Mutating a nanobody against a Sodalis heme-binding protein

The target is a GlcG/HbpS family heme-binding protein from Sodalis: MWDKNASPIARYTLNDKAAIHMVADIIEAISADPATSGLAAAIVGAGGELVAFGAHHSCPPLPRLLAQRKAYTALMLRRSTRIVQEDVRSGSLDMSVLNDPRLLPMPGGEPVFINGTVVGAIGISGLTAEKDIELAHYWAAQFS

The starting nanobody, numbered sequentially along its chain, is: EVQLVESGGGLVQAGGSLRLSCVASGITISKKVFAWYRQPPGNERDWVATIGSHSIFYADSVKGRFTVSRDNAKNTLYLQMNSLEPEDTATYYCWDFQREIWGQGTLVTVSS

Co-folded model of the target and the binder:
Amino acid sequence: MWDKNASPIARYTLNDKAAIHMVADIIEAISADPATSGLAAAIVGAGGELVAFGAHHSCPPLPRLLAQRKAYTALMLRRSTRIVQEDVRSGSLDMSVLNDPRLLPMPGGEPVFINGTVVGAIGISGLTAEKDIELAHYWAAQFS
Amino acid sequence: EVQLVESGGGLVQAGGSLRLSCVASGITISKKVFAWYRQPPGNERDWVATIGSHSIFYADSVKGRFTVSRDNAKNTLYLQMNSLEPEDTATYYCWDFQREIWGQGTLVTVSS
Repeated sequence: MWDKNASPIARYTLNDKAAIHMVADIIEAISADPATSGLAAAIVGAGGELVAFGAHHSCPPLPRLLAQRKAYTALMLRRSTRIVQEDVRSGSLDMSVLNDPRLLPMPGGEPVFINGTVVGAIGISGLTAEKDIELAHYWAAQFS
Repeated sequence: EVQLVESGGGLVQAGGSLRLSCVASGITISKKVFAWYRQPPGNERDWVATIGSHSIFYADSVKGRFTVSRDNAKNTLYLQMNSLEPEDTATYYCWDFQREIWGQGTLVTVSS
């Protein structure tokens, strides 16, 4: 029998209004160079649920989905998906035993920590791996 | 043709204040995303603050002491720096995200 008088426990997550504003600013900050403008950005909260999404109109369909999976993966594994990829390649992480089809060991996802607690994550996709990593890291750092 | 020109740097005592300006020419600053960075002597450029159309963000080291703003009529970005510390000594740059250009920088020296 559970104790109905027990107080609920608070959990930290990203402020949803702040996440939506950040995606809007990410889109506004996209390079004017057509060769480097076709990106998508996704932000997930502490439960892995999508909180905000945006994409440049020239972003193909696949990166729009990959941005979401990169964010999800960074949140769930609590580390940059660049590091996740390295762990998979080295054999220190076996993605198959995690049995979650949304996980993606592809660089461009960054967790957001506040006071050592992961509160969400950002995923960027549609450019080179190096650019996706750089932008994800940059914008994730803005939440701190 | 597009230029960002920083000014307002100088020598200031610890605890003092300075206001930096970044004047844009060849573009308008309204509804665009810009950042302030700083480069301490002999070190890498560090992010200081970002000003977007919807949000403003600060590095932890400057929160509560520094404020970014823009004046669209003067096409100018500002960085108000209060409670300056010797660790704030650096060359300060503004950055235009869309054009991927830097200004020339303005030196701030904070003496103890």

All structures here are predicted, and every statement about binding is computed from their interfaces rather than measured.

Step 1. The mutation is G52L, in CDR2 of the binder, where glycine only grazes target D25. In the model, it appears to impair binding severely, and the starting design remains the baseline. The variant has no reliable pose, so its contacts are unknown. Leucine may need more room than this spot offers, or the loop may depend on glycine's backbone freedom.

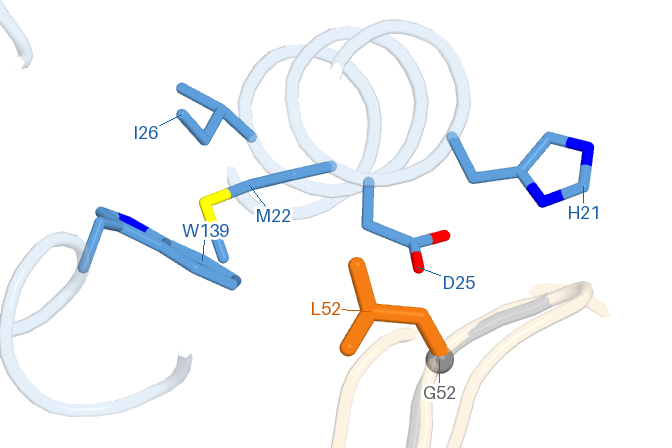
G52L is overlaid on the earlier pose near target H21, M22, D25, I26 and W139, with the old side chain gray, the new one orange and target residues blue. Only one of the repeated predictions is pictured each time, with dashes for its possible hydrogen bonds; the text counts only contacts that most of the models share.

Step 2. This variant combines S53K and H54L in CDR2 with F97L and Q98Y in CDR3. Binder S53 and H54 hydrogen-bond to target D25, and H54 also lies against target H21, A24 and D25. Binder F97 rests on target A29 and Y138, while Q98 hydrogen-bonds to the backbone of target E28 and A32. The variant is predicted to be the stronger binder and becomes the baseline.

Binder K53 now forms a salt bridge with target E28, as does the unchanged K31. L54 gives up the side-chain hydrogen bond but still leans on target H21 and D25, and both 53 and 54 keep their backbone bonds to D25. L97 settles against target L135, Y138 and W139, and Y98 against target A29, I30 and L135. Charge pairing and fuller coverage of this hydrophobic patch plausibly help, but no single mutation can take the credit.

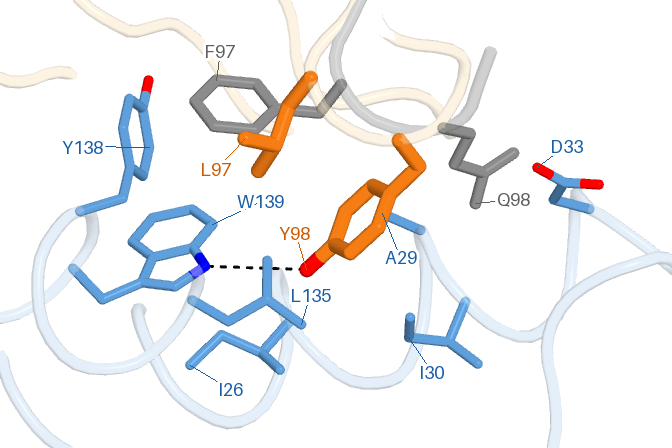
Q98Y and F97L are shown near target A29, I30, L135, Y138 and W139, with the old binder overlaid on the new pose.

Step 3. L54N replaces the leucine that lies against target H21 and D25. Probably, it leaves the binder holding the target far less tightly, and the baseline stays. No dependable pose emerges. Asparagine is close to leucine in size but polar, which suggests that nonpolar contact matters here.

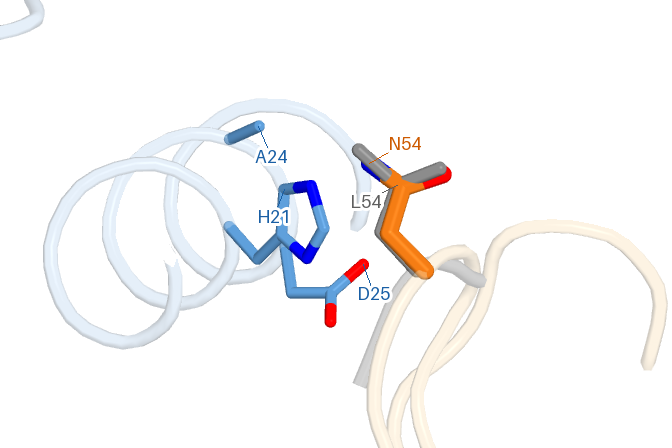
L54N is overlaid on the earlier pose beside target H21, A24 and D25.

Step 4. Here K32E, G52I, S55L and F57Y come together. Binder K32 brushes target A29 and A32, G52 grazes target D25, S55 bonds to D25 through both backbone and side chain, and F57 sits on target M22 and Q142. The modeled set appears to weaken binding greatly and is dropped. The model cannot place this variant with confidence. Bulk at 52, as in step 1, could be enough, though losing the serine hydroxyl may add to the damage.

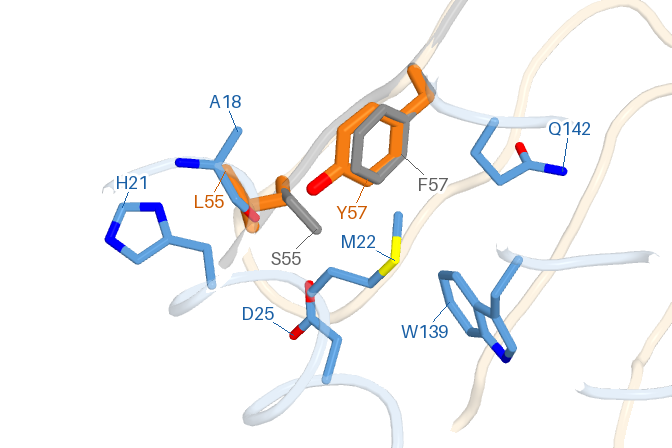
F57Y and S55L are overlaid on the earlier pose near target H21, M22, D25, W139 and Q142.

Step 5. S55Y and F57N alter the serine bonded to target D25 and the phenylalanine resting on target M22 and Q142. This variant is predicted to be much the weaker binder, so the baseline stands. Its pose is uncertain. Tyrosine probably cannot put its hydroxyl where serine does, and asparagine offers M22 little nonpolar surface, but the two effects cannot be separated.

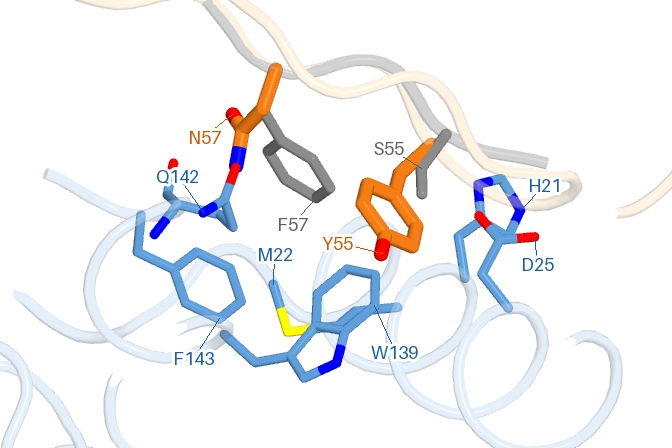
S55Y and F57N are overlaid on the earlier pose near target M22, D25, W139 and Q142.

Step 6. L97F and Y98R change the CDR3 pair that covers target A29, I30, L135, Y138 and W139. They probably leave the binder attached far less tightly, and neither is kept. There is no trustworthy pose to inspect. Arginine would bring a charge onto a hydrophobic patch, although the phenylalanine could equally be responsible.

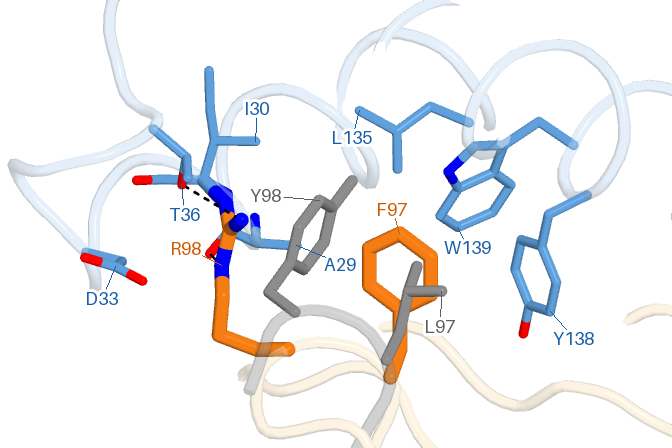
Y98R and L97F are shown with target A29, I30, L135, Y138 and W139.

Step 7. The mutation modeled is L54R, at the leucine touching target H21 and D25. It appears to impair binding sharply, and leucine stays. Although arginine could in principle pair with D25, no convincing pose results. Together with step 3, this suggests that a compact nonpolar side chain suits the position better than a strongly polar or charged one.

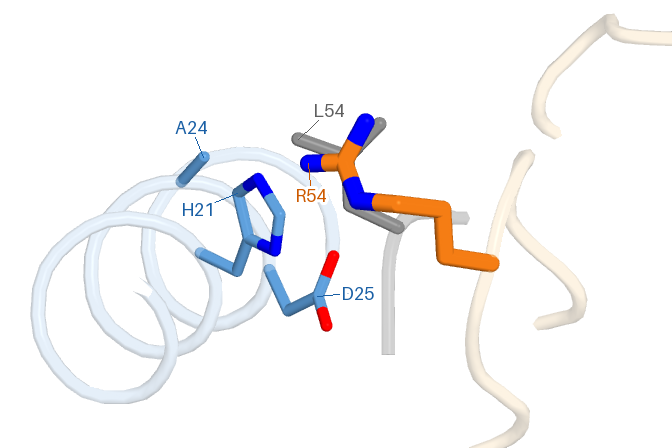
L54R is shown beside target H21, A24 and D25.

Step 8. This variant carries K31L, G52A, S55I and F57H. In the baseline, binder K31 pairs with target E28, G52 and S55 meet target D25, and F57 contacts target M22 and Q142. It is predicted to be by far the weaker binder and is set aside. Without a reliable pose, the cause stays open. Isoleucine cannot make serine's side-chain bond, histidine is more polar than phenylalanine, and even alanine might crowd position 52.

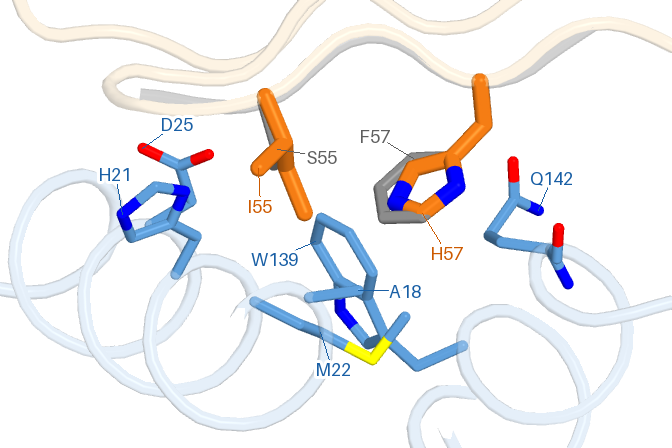
S55I and F57H are overlaid on the earlier pose near target H21, M22, D25 and Q142.

Step 9. L97F alone restores the starting residue where leucine meets target L135, Y138 and W139. It probably loosens binding a great deal, so the baseline keeps L97. The pose is again unresolved, and this mutation could by itself account for step 6. The starting design accommodates phenylalanine, so context seems to matter: the ring may fit poorly once Y98 and the other step 2 mutations are present.

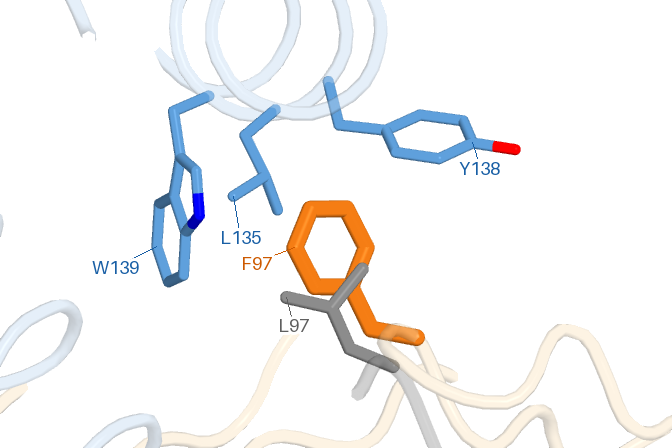
L97F is shown against target L135, Y138 and W139.

Step 10. The mutations are K31R, T50A, G52L and K53N. Both binder lysines form salt bridges with target E28, and G52 lies just by target D25. Binder T50 hydrogen-bonds to target Y138 and Q142 and presses on Y138 and W139. In the model, the combination appears to harm binding severely, and it is discarded. It yields no credible pose. Because G52L is damaging alone in step 1, we learn little about the other three.

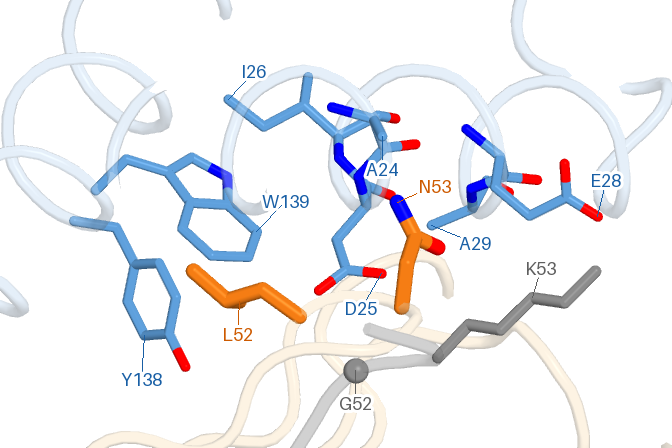
K53N and G52L are overlaid on the earlier pose near target D25, E28, Y138 and W139.

Step 11. S55I and E100M are built onto the baseline. Binder S55 bonds to target D25, while E100 forms a salt bridge with target K131 and sits near the like charge of target E134. The variant is predicted to be a much weaker binder and is not retained. No firm pose is found. Any relief from repulsion by E134 may be outweighed by losing two polar side-chain interactions.

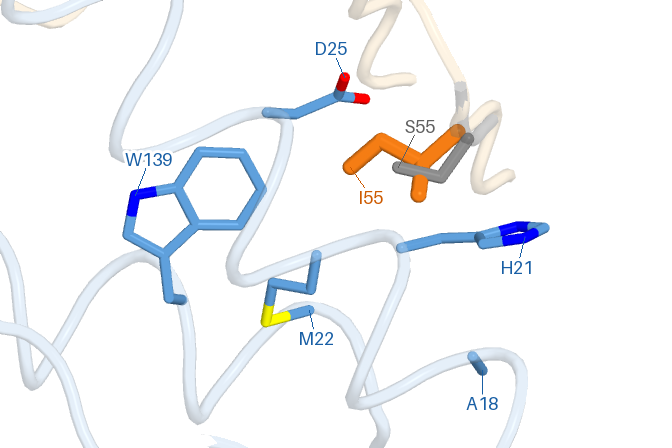
S55I is shown near target A18, H21, M22, D25 and W139.

Step 12. K31G removes the CDR1 lysine that lies against target E28 and forms a salt bridge with it. Probably, this leaves the binder holding the target more tightly, and the variant becomes the baseline. G31 only skims target E28 and A29, so the contacts do not explain the gain. Perhaps binder K53 already satisfies E28, while glycine lets the loop settle more easily.

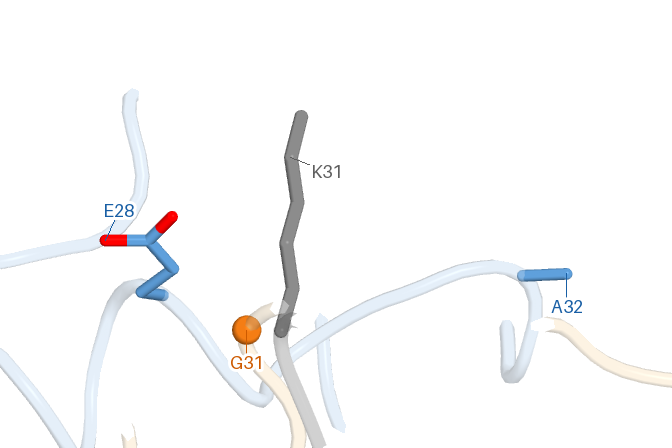
K31G is shown beside target E28 and A32.

Step 13. S30D and K32L are modeled together in CDR1. Binder S30 has no consistent contact with the target, and K32 just brushes target A29. The pair appears to enhance predicted binding and is carried forward. L32 now rests on A29, while D30 still makes no lasting contact. A nonpolar side chain against alanine's methyl group is a reasonable explanation, but neither mutation is tested alone.

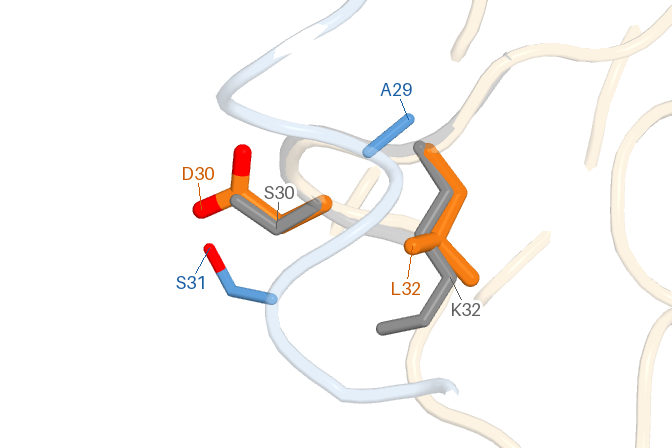
K32L and S30D are shown near target A29 and S31.

Step 14. This variant combines G52F, L54F, S55R and R99Y. Binder G52, L54 and S55 cluster around target D25, L54 also touches target H21, and R99 lightly contacts target A32 and D33. It is predicted to be far weaker than the baseline, which is kept. The model finds no secure pose. Three larger side chains in one short loop may keep its backbone from reaching D25.

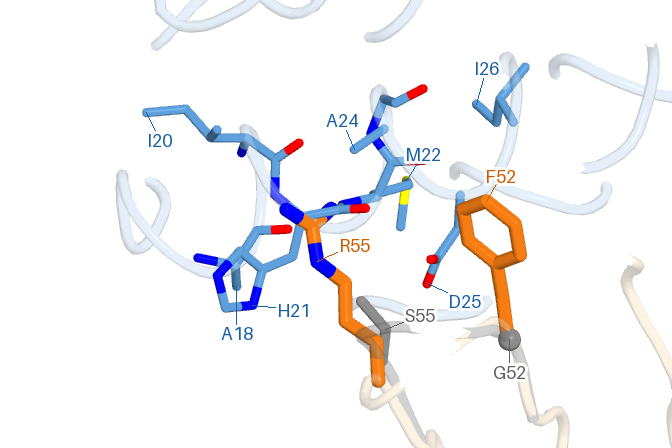
S55R and G52F are overlaid on the earlier pose near target H21, M22, A24, D25 and I26.

Step 15. The mutations are G31K, K53G, S55T and Y98Q. Binder G31 skims target E28 and A29, K53 pairs with E28, and S55 bonds to target D25. Binder Y98 now covers target A29, I30, T36 and L135 and hydrogen-bonds to W139. These mutations probably leave binding much looser, and they are not adopted.

This variant does have a pose. Binder T55 preserves both bonds to D25, and G53 keeps its backbone bond. However, the salt bridge is gone, with K31 merely lying against E28. Q98 only grazes A29, and binder T50 loses contact with target W139. The missing tyrosine ring and charge pair are likely causes, though their shares are unknown.

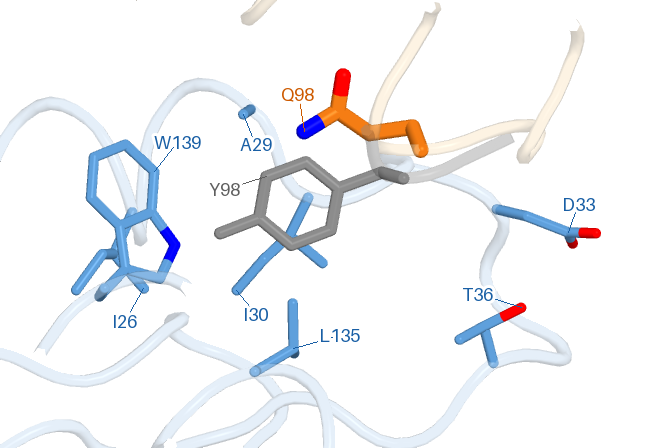
Y98Q is shown with target A29, I30, T36, L135 and W139.

The best design is the baseline from step 13, carrying S30D, K31G, K32L, S53K, H54L, F97L and Q98Y. It has a confidently modeled interface and is predicted to bind far better than the start.

Its sequence is: EVQLVESGGGLVQAGGSLRLSCVASGITIDGLVFAWYRQPPGNERDWVATIGKLSIFYADSVKGRFTVSRDNAKNTLYLQMNSLEPEDTATYYCWDLYREIWGQGTLVTVSS

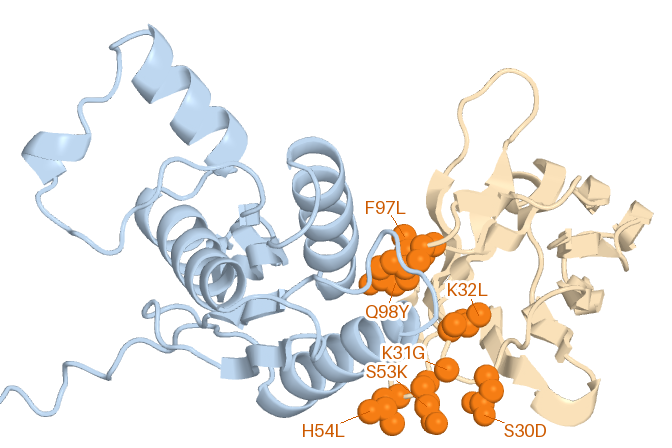
The final complex shows the target in pale blue, the binder in pale orange and the side chains that differ from the start as orange spheres.

What does this target want? Around target D25, the predictions favor a close-fitting CDR2, with glycine at binder position 52, backbone hydrogen bonds from 53 to 55, and a small hydroxyl side chain at 55. They also favor leucine at 54 against target H21 and lysine at 53 opposite target E28.

On the target's hydrophobic patch of A29, I30, L135, Y138 and W139, they favor leucine at binder 97 and tyrosine at 98, with L32 and V33 alongside and glycine at 31. Binder T50 bonds to target Y138 and Q142, F57 covers target M22, W47 rests on target Q142, and E100 pairs with target K131, though none of these four is tested alone.

The predictions argue against bulk at 52, asparagine or arginine at 54, and phenylalanine at 97 next to Y98. Large side chains at 55 and loss of the ring at 98 also look unfavorable, on evidence from combined mutations only. A salt bridge is not always worth keeping, since the modeled binder improves without the one from K31.